The target is a putative limonene-1,2-epoxide hydrolase from Frankia.

Target sequence: MSDKHELLVSQFLDRLVERDYDAAASYVAADARYHVSAWQPAVVGRPAIRAEFDRQAALYSAFQYELVTVASTDTVVFTERLDSLTMGGRSVVLHWCGVFTFDADGLISVIRDYYDIKELEQALAPA

Starting binder sequence: MTLEEARERFRKAMRENGFPGFAELLTEDNIDIVMYFYPDMIETKSEEQVEKMKELFDELVELQEELQQ

Predicted structure:
Amino acid sequence: MSDKHELLVSQFLDRLVERDYDAAASYVAADARYHVSAWQPAVVGRPAIRAEFDRQAALYSAFQYELVTVASTDTVVFTERLDSLTMGGRSVVLHWCGVFTFDADGLISVIRDYYDIKELEQALAPA
Amino acid sequence: MTLEEARERFRKAMRENGFPGFAELLTEDNIDIVMYFYPDMIETKSEEQVEKMKELFDELVELQEELQQ
């Protein structure tokens, strides 16, 4: 189960890299909760999450990721990543942690993303 | 007050509060990027640190919404 969940998470992230948001949305539960940032309220439900991917697609012209560490329990996958984002003509690399909880049907029921806004600010700051 | 004047006031507040990089992104074309990350900017600051910045952000958002109607 944990190996299957880890594969599903990487497949989900790959759909986001490909900007195939219909396919990405098919990995989440109908009532899934997506915390775009761990400290913020969730985007709730597959239709709202699908719309959030459109919002992110308008902000980011490119997204890539590199898995540094992956670990899992029976129902939760923890990903330590280096995420590359292009926004406003600027490309930045950030330390990122994405936490994915799975339901009994093998769908992602919770996504919670952790990043450091000060790291992003430093990457954006004038030279 | 014009929309650009509101933007410049908020840029100044961002610079003064440790966000010069985001201030550089706050343009006519990139305002949505700055607005997207704004909630996370204030989560790392005390209420005292963000009080003025929040006032200016709220004014900018209200003005932008009024002009889009």

All structures and binding outcomes described here come from computation, and none has been measured.

## Trial 1

P20F/E24Q/D32A/D40G ranks far lower than the starting design, the first incumbent. The variant cannot be placed reliably on the target. In the incumbent, binder D40 hydrogen-bonds to target S37, Q40 and Y115 and rests against I117. Glycine has no side chain to do this and tends to weaken a helix, so D40G is a plausible cause, though the other edits may contribute.

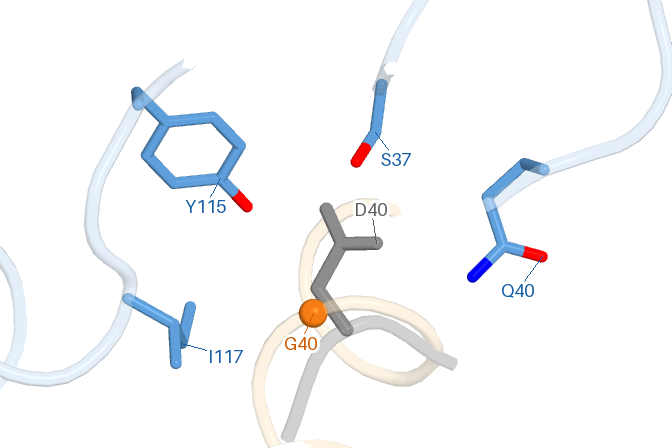
D40G near target S37, Q40, Y115 and I117, with the variant overlaid on the incumbent's pose (old side chain gray, new orange, target residues blue). Here and below, any dashes link polar atoms that lie close in one sampled model; the description keeps to bonds found in a majority of the models.

## Trial 2

E24Q/L25I is a large predicted loss. Binder E24 and L25, both in helix 2, lie against target P126 and L124 respectively, and the variant has no dependable binding mode. The edits look conservative, but one removes a charge and the other branches the side chain next to the backbone, which helices accommodate less readily.

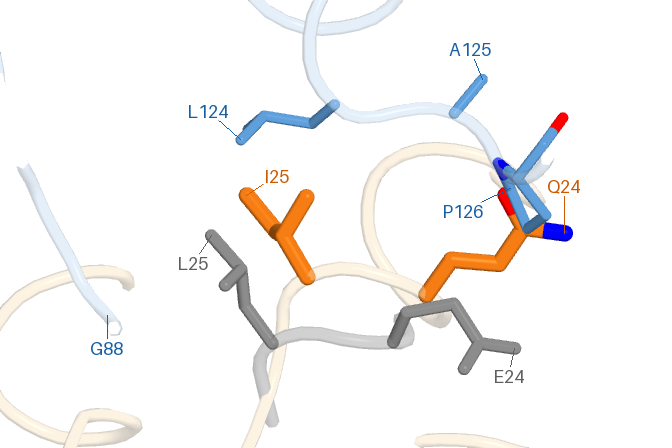
L25I and E24Q near target L124, A125 and P126, overlaid on the incumbent's pose.

## Trial 3

F19M/Y36L/P39L/T44I ranks much worse, and its position on the target is uncertain. Binder Y36, in helix 3, normally hydrogen-bonds to target E52 and Q56 while packing against V36, R55 and L59. Leucine keeps some nonpolar bulk but cannot make those bonds. The binder also gives up the F19 ring that meets target E121.

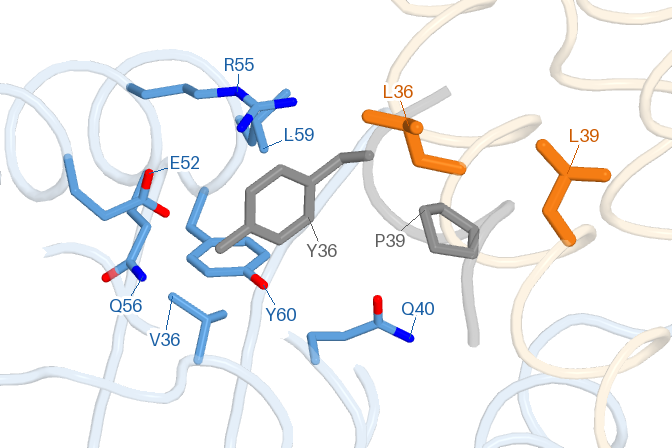
Y36L and P39L near target Q40, E52, Q56 and L59, overlaid on the incumbent's pose.

## Trial 4

P20D/L25I/Y36H is computed to be strongly unfavorable. No trustworthy complex emerges, so only the old contacts offer clues. Histidine is shorter than tyrosine and may not reach target E52 and Q56, while aspartate replaces a binder proline that sits against the negatively charged target E121.

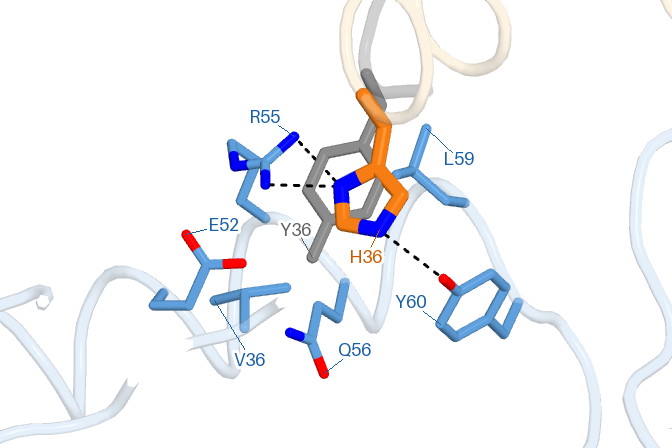
Y36H with target E52, R55, Q56 and L59.

## Trial 5

R15I/K52E ranks higher and becomes the incumbent. The edits lie in binder helices 1 and 4, and neither position holds a steady contact with the target before or after. Contacts therefore do not explain the result, which might reflect the binder's own fold or its more negative charge.

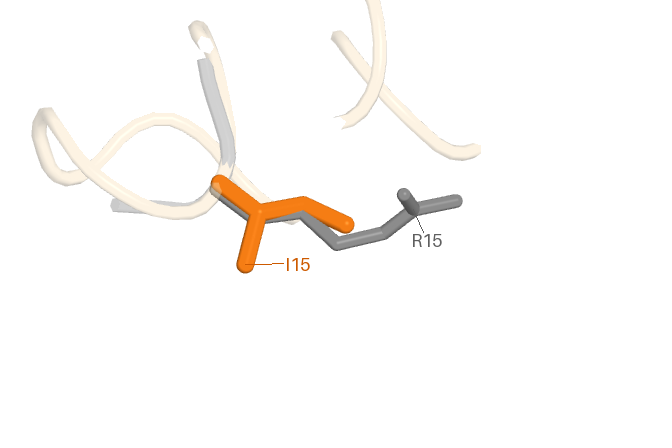
R15I, with no target residue close enough to be drawn.

## Trial 6

E43N/T44G/L63A brings a predicted gain and is carried forward. In the loop after helix 3, binder E43 only grazes target W39 and Q40, whereas N43 packs against W39. G44 gives up threonine's faint contact with target I117, and position 63 stays clear of the interface. A neutral amide may lie more comfortably on the tryptophan ring, but no edit here is tested alone.

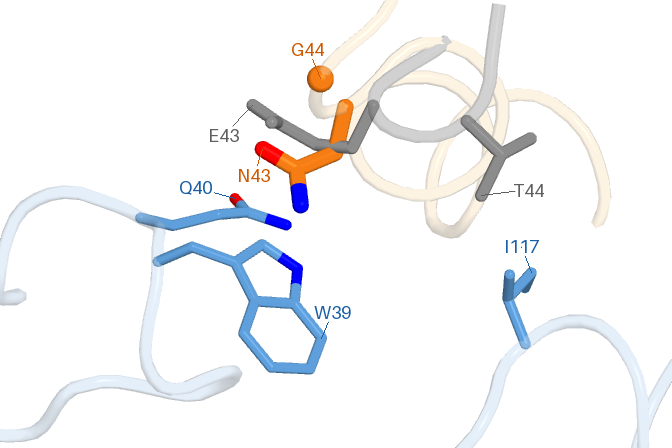
E43N and T44G with target W39, Q40 and I117.

## Trial 7

F19W/G21Y/E24F/N43S falls far below the incumbent in rank. Binder F19 lies against target I117, K118 and E121, and the G21 backbone hydrogen-bonds to E121. Adding so much aromatic bulk around the start of helix 2 may crowd this close approach, although the modelled placement is too doubtful to show it.

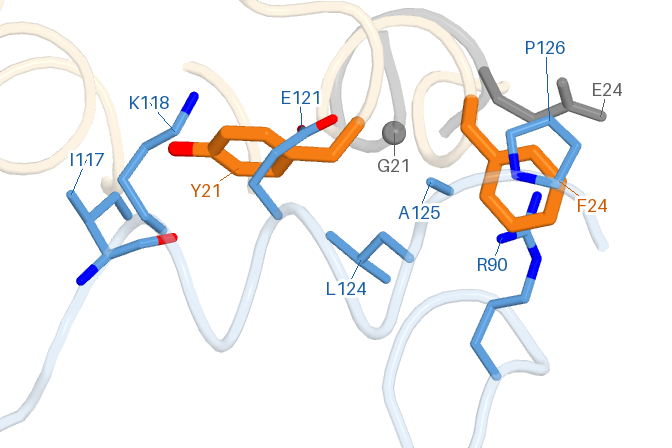
G21Y and E24F near target E121, L124 and P126, overlaid on the incumbent's pose.

## Trial 8

For F22M/Y36Q, the predicted loss is large. Binder F22 packs against target I117, L120, E121 and L124; methionine keeps the backbone bond to E121 but packs only on the two leucines. Binder Q36 bonds to target R55 and Y60 in place of E52 and Q56, without tyrosine's packing. Binder I33 and F37 also lose target M87, suggesting that flexible chains fill these sites less well than rings.

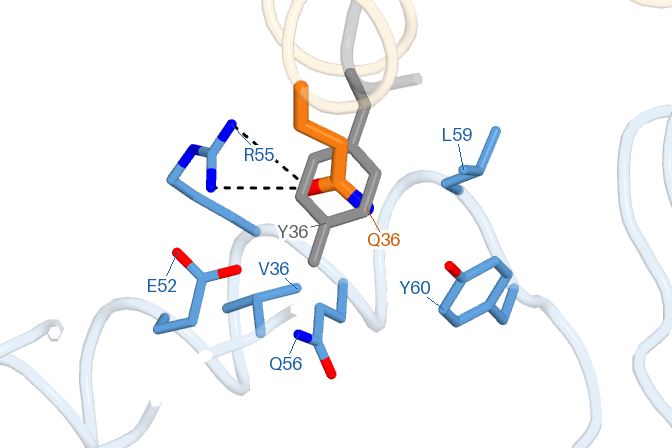
Y36Q with target E52, R55, Q56, L59 and Y60.

## Trial 9

P20V/F22L/D32G ranks far worse. Binder L22 retains most of phenylalanine's contacts, V20 gains a backbone bond to target E121 and packs on P126, and helix 3 region contacts grow at binder Y36 and M41. However, the loop before helix 2 loosens: binder G18 loses its backbone bond to target K118, and F19 comes away from K118 and E121. The new contacts apparently do not compensate.

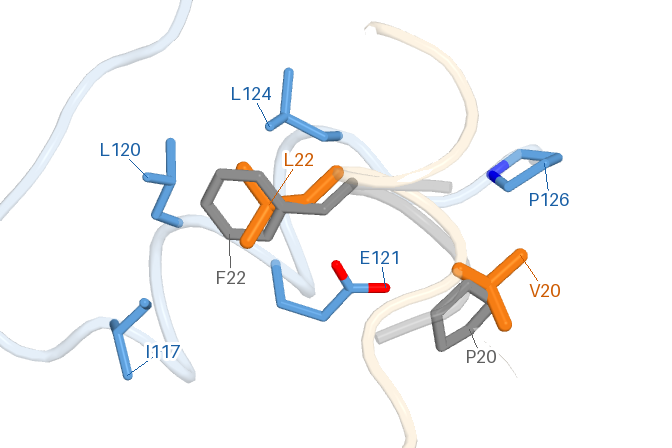
F22L and P20V with target I117, L120, E121, L124 and P126.

## Trial 10

P20F/D32Y/N43L is computed to be unfavorable. Binder F20 trades proline's packing on target E121 for a backbone bond, Y32 merely brushes target L59 as aspartate did, and L43 still meets target W39. The extra nonpolar surface finds no new partner, while binder F19 and Y36 lose their packing on target K118 and R55 respectively.

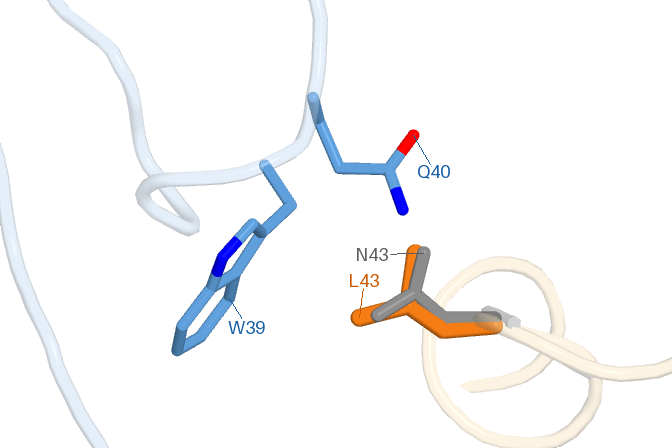
N43L with target W39 and Q40.

## Trial 11

With G18A/L25R/P39I, the design ranks much lower and has no credible docked arrangement. Binder G18 bonds to target K118 through its backbone, perhaps using a loop shape that alanine adopts less easily. Arginine brings charge to a position that packs on target L124, and the replaced binder P39 has only a marginal contact, with target Q40.

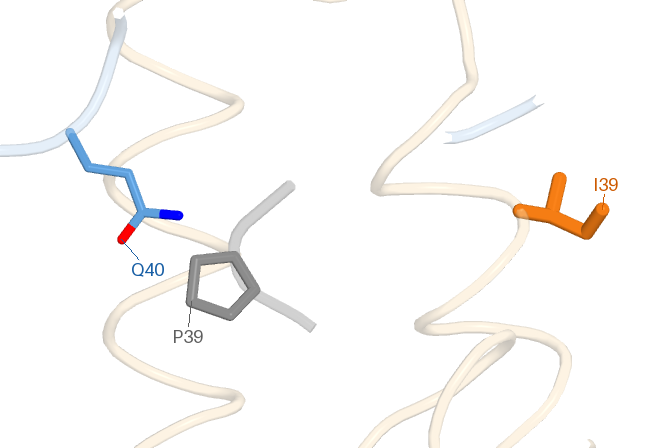
P39I near target Q40, overlaid on the incumbent's pose.

## Trial 12

F19Y/F22Y/D32N gives a large predicted loss, leaving the binding geometry unresolved. Each of the two binder rings gains just a hydroxyl. At position 22, against target I117, L120 and L124, that group may lack either room or a hydrogen-bond partner.

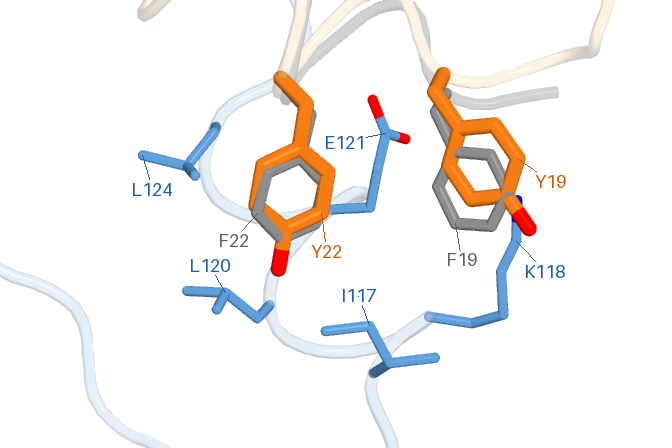
F22Y and F19Y with target I117, K118, L120, E121 and L124.

## Trial 13

G21S/M35I ranks lower. Binder S21 makes only glancing contact with target E121, without glycine's backbone bond, and position 35 has no lasting target contact in either design. Binder G18 and F19 both lose target K118, and F19 also loses E121, so the neighboring loop seems to be less well seated.

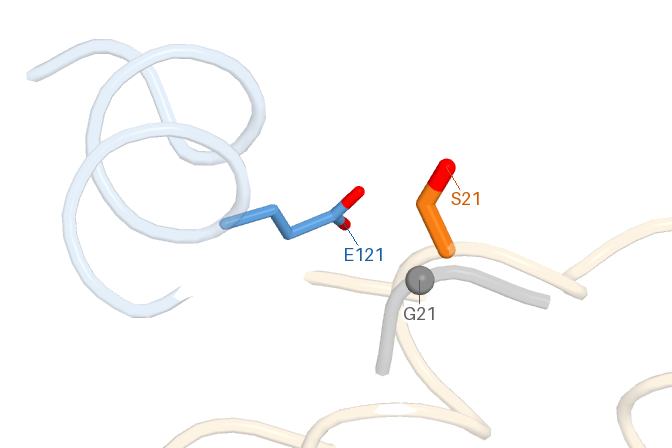
G21S with target E121, the old binder overlaid on the new pose.

## Trial 14

R7K/G21S/D32E/E55K is computed to be favorable and takes over as the incumbent. This time binder S21 keeps the backbone bond to target E121, adds hydrogen bonds to the E121 side chain and the backbones of E121 and A125, and packs on E121 and L124. Binder E32 still just skims target L59, and binder positions 7 and 55 make no steady contact.

A small hydroxyl suits these closely spaced polar groups. Yet the same serine makes none of these bonds in trial 13, so its value appears to depend on the accompanying edits.

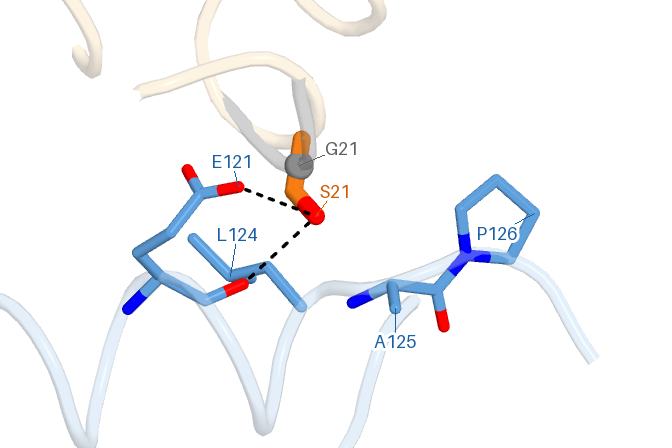
G21S with target E121, L124, A125 and P126.

## Trial 15

S21K/F22I ranks far behind the incumbent. Binder K21 keeps its backbone bond to target E121 and reaches the Q122 backbone, but serine's side-chain bonds disappear and no salt bridge replaces them. Binder I22 loses target L124. Fresh packing of K21 on target A125 and binder D40 on target W39 apparently counts for less than the original close fit.

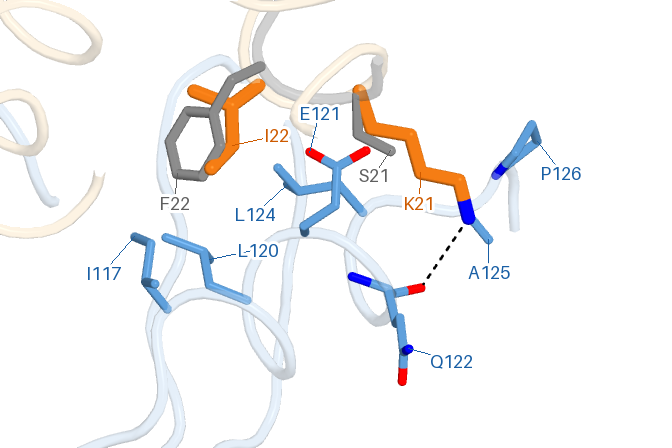
S21K and F22I with target I117, L120, E121, Q122, L124 and A125.

## Trial 16

A large predicted loss follows Y36A/F37I/P39R/N43T, and the variant finds no convincing seat. Binder F37 ordinarily fills a largely hydrophobic site formed by target Y60, M87, Y115, I117 and L120. Shrinking it and stripping the ring from binder Y36 probably removes much of helix 3's hold.

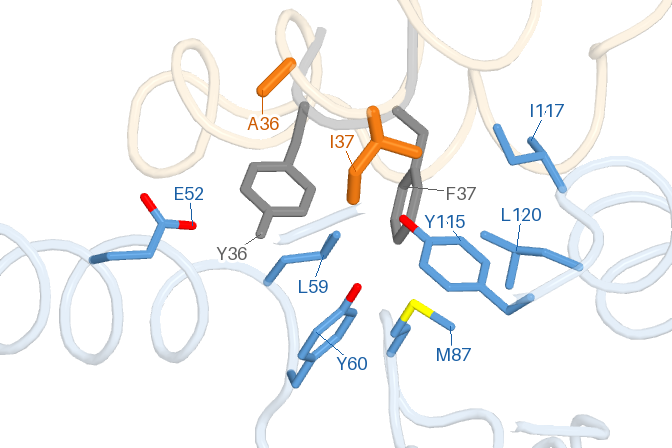
F37I and Y36A with target E52, L59, Y60, M87, Y115, I117 and L120.

## Trial 17

F19L/E24D/N30F/P39I is computed to be highly unfavorable, with no reliable model of the complex. Binder E24, N30 and P39 are peripheral in the incumbent, just reaching target R90, G88 and Q40 respectively. Binder F19 packs on target I117, K118 and E121, making the loss of its ring a reasonable suspect, though P39 has never been replaced without a loss either.

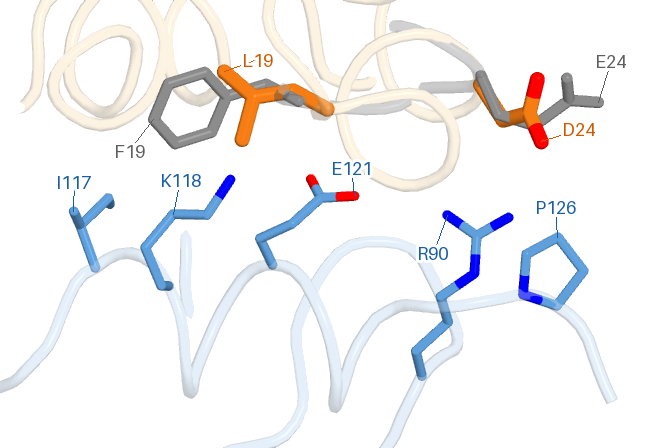
F19L and E24D near target R90, I117, K118 and E121, overlaid on the incumbent's pose.

## Trial 18

E32R/I33Q/Y36D/D40N ranks much worse, and where it would sit is unclear. Glutamine puts a polar group where binder I33 meets the nonpolar target L59 and M87. Aspartate at 36 is short and shares the charge of target E52, while asparagine at 40 removes the charge from the group bonded to target S37, Q40 and Y115.

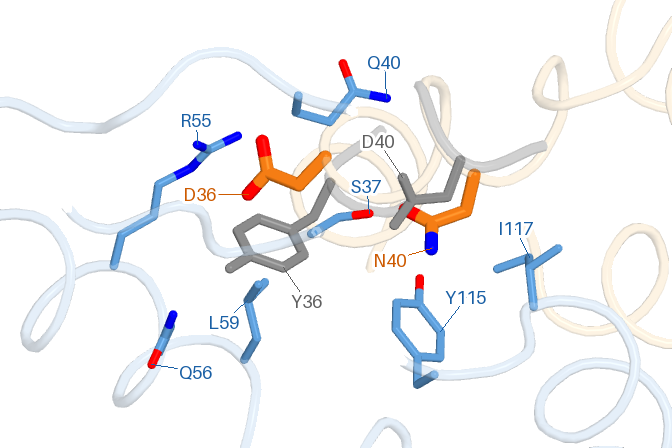
D40N and Y36D near target S37, Q40, R55, Q56 and Y115, overlaid on the incumbent's pose.

## What this target wants

The best design is that of trial 14, which carries R7K/R15I/G21S/D32E/E43N/T44G/K52E/E55K/L63A. It ranks far higher than the start, and its interface is predicted with confidence.

Final binder sequence: MTLEEAKERFRKAMIENGFPSFAELLTEDNIEIVMYFYPDMINGKSEEQVEEMKKLFDELVEAQEELQQ

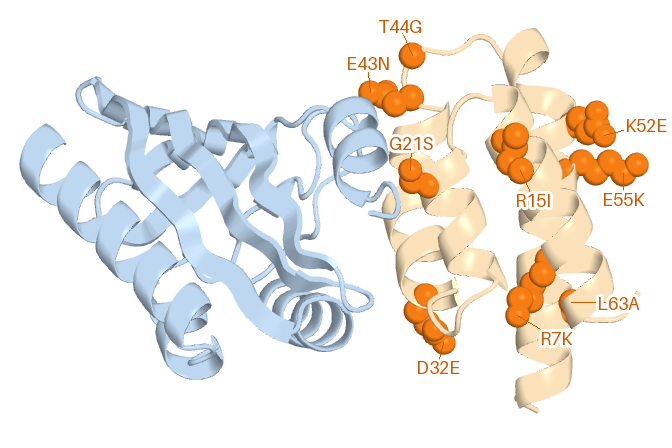
The whole final complex, with the target pale blue, the binder pale orange and side chains that differ from the start as orange spheres.

The predictions favor keeping two binder segments intact. In the first, G18 bonds to target K118, the F19 ring covers I117, K118 and E121, P20 rests on E121, and the F22 ring meets I117, L120 and L124. A small hydroxyl at 21 can bond to target E121 and A125, given a suitable background. Nearby, in the final model, binder L25 packs on target R90 and binder E28 forms a salt bridge with it.

In the second, helix 3 offers nonpolar I33 to target L59 and M87, the Y36 ring and hydroxyl to the surface around target E52 and Q56, and F37 to the hydrophobic site by target Y60 and Y115. Binder D40 supplies a carboxylate for target S37, Q40 and Y115, and N43 follows with an amide against target W39.

The predictions disfavor designs that replace the binder's rings at 19, 22, 36 or 37, alter D40, or put a large side chain at 21. Since edits always come in groups, these preferences are inferences. Every predicted gain leaves those rings and D40 untouched and edits the interface margins or positions away from the target.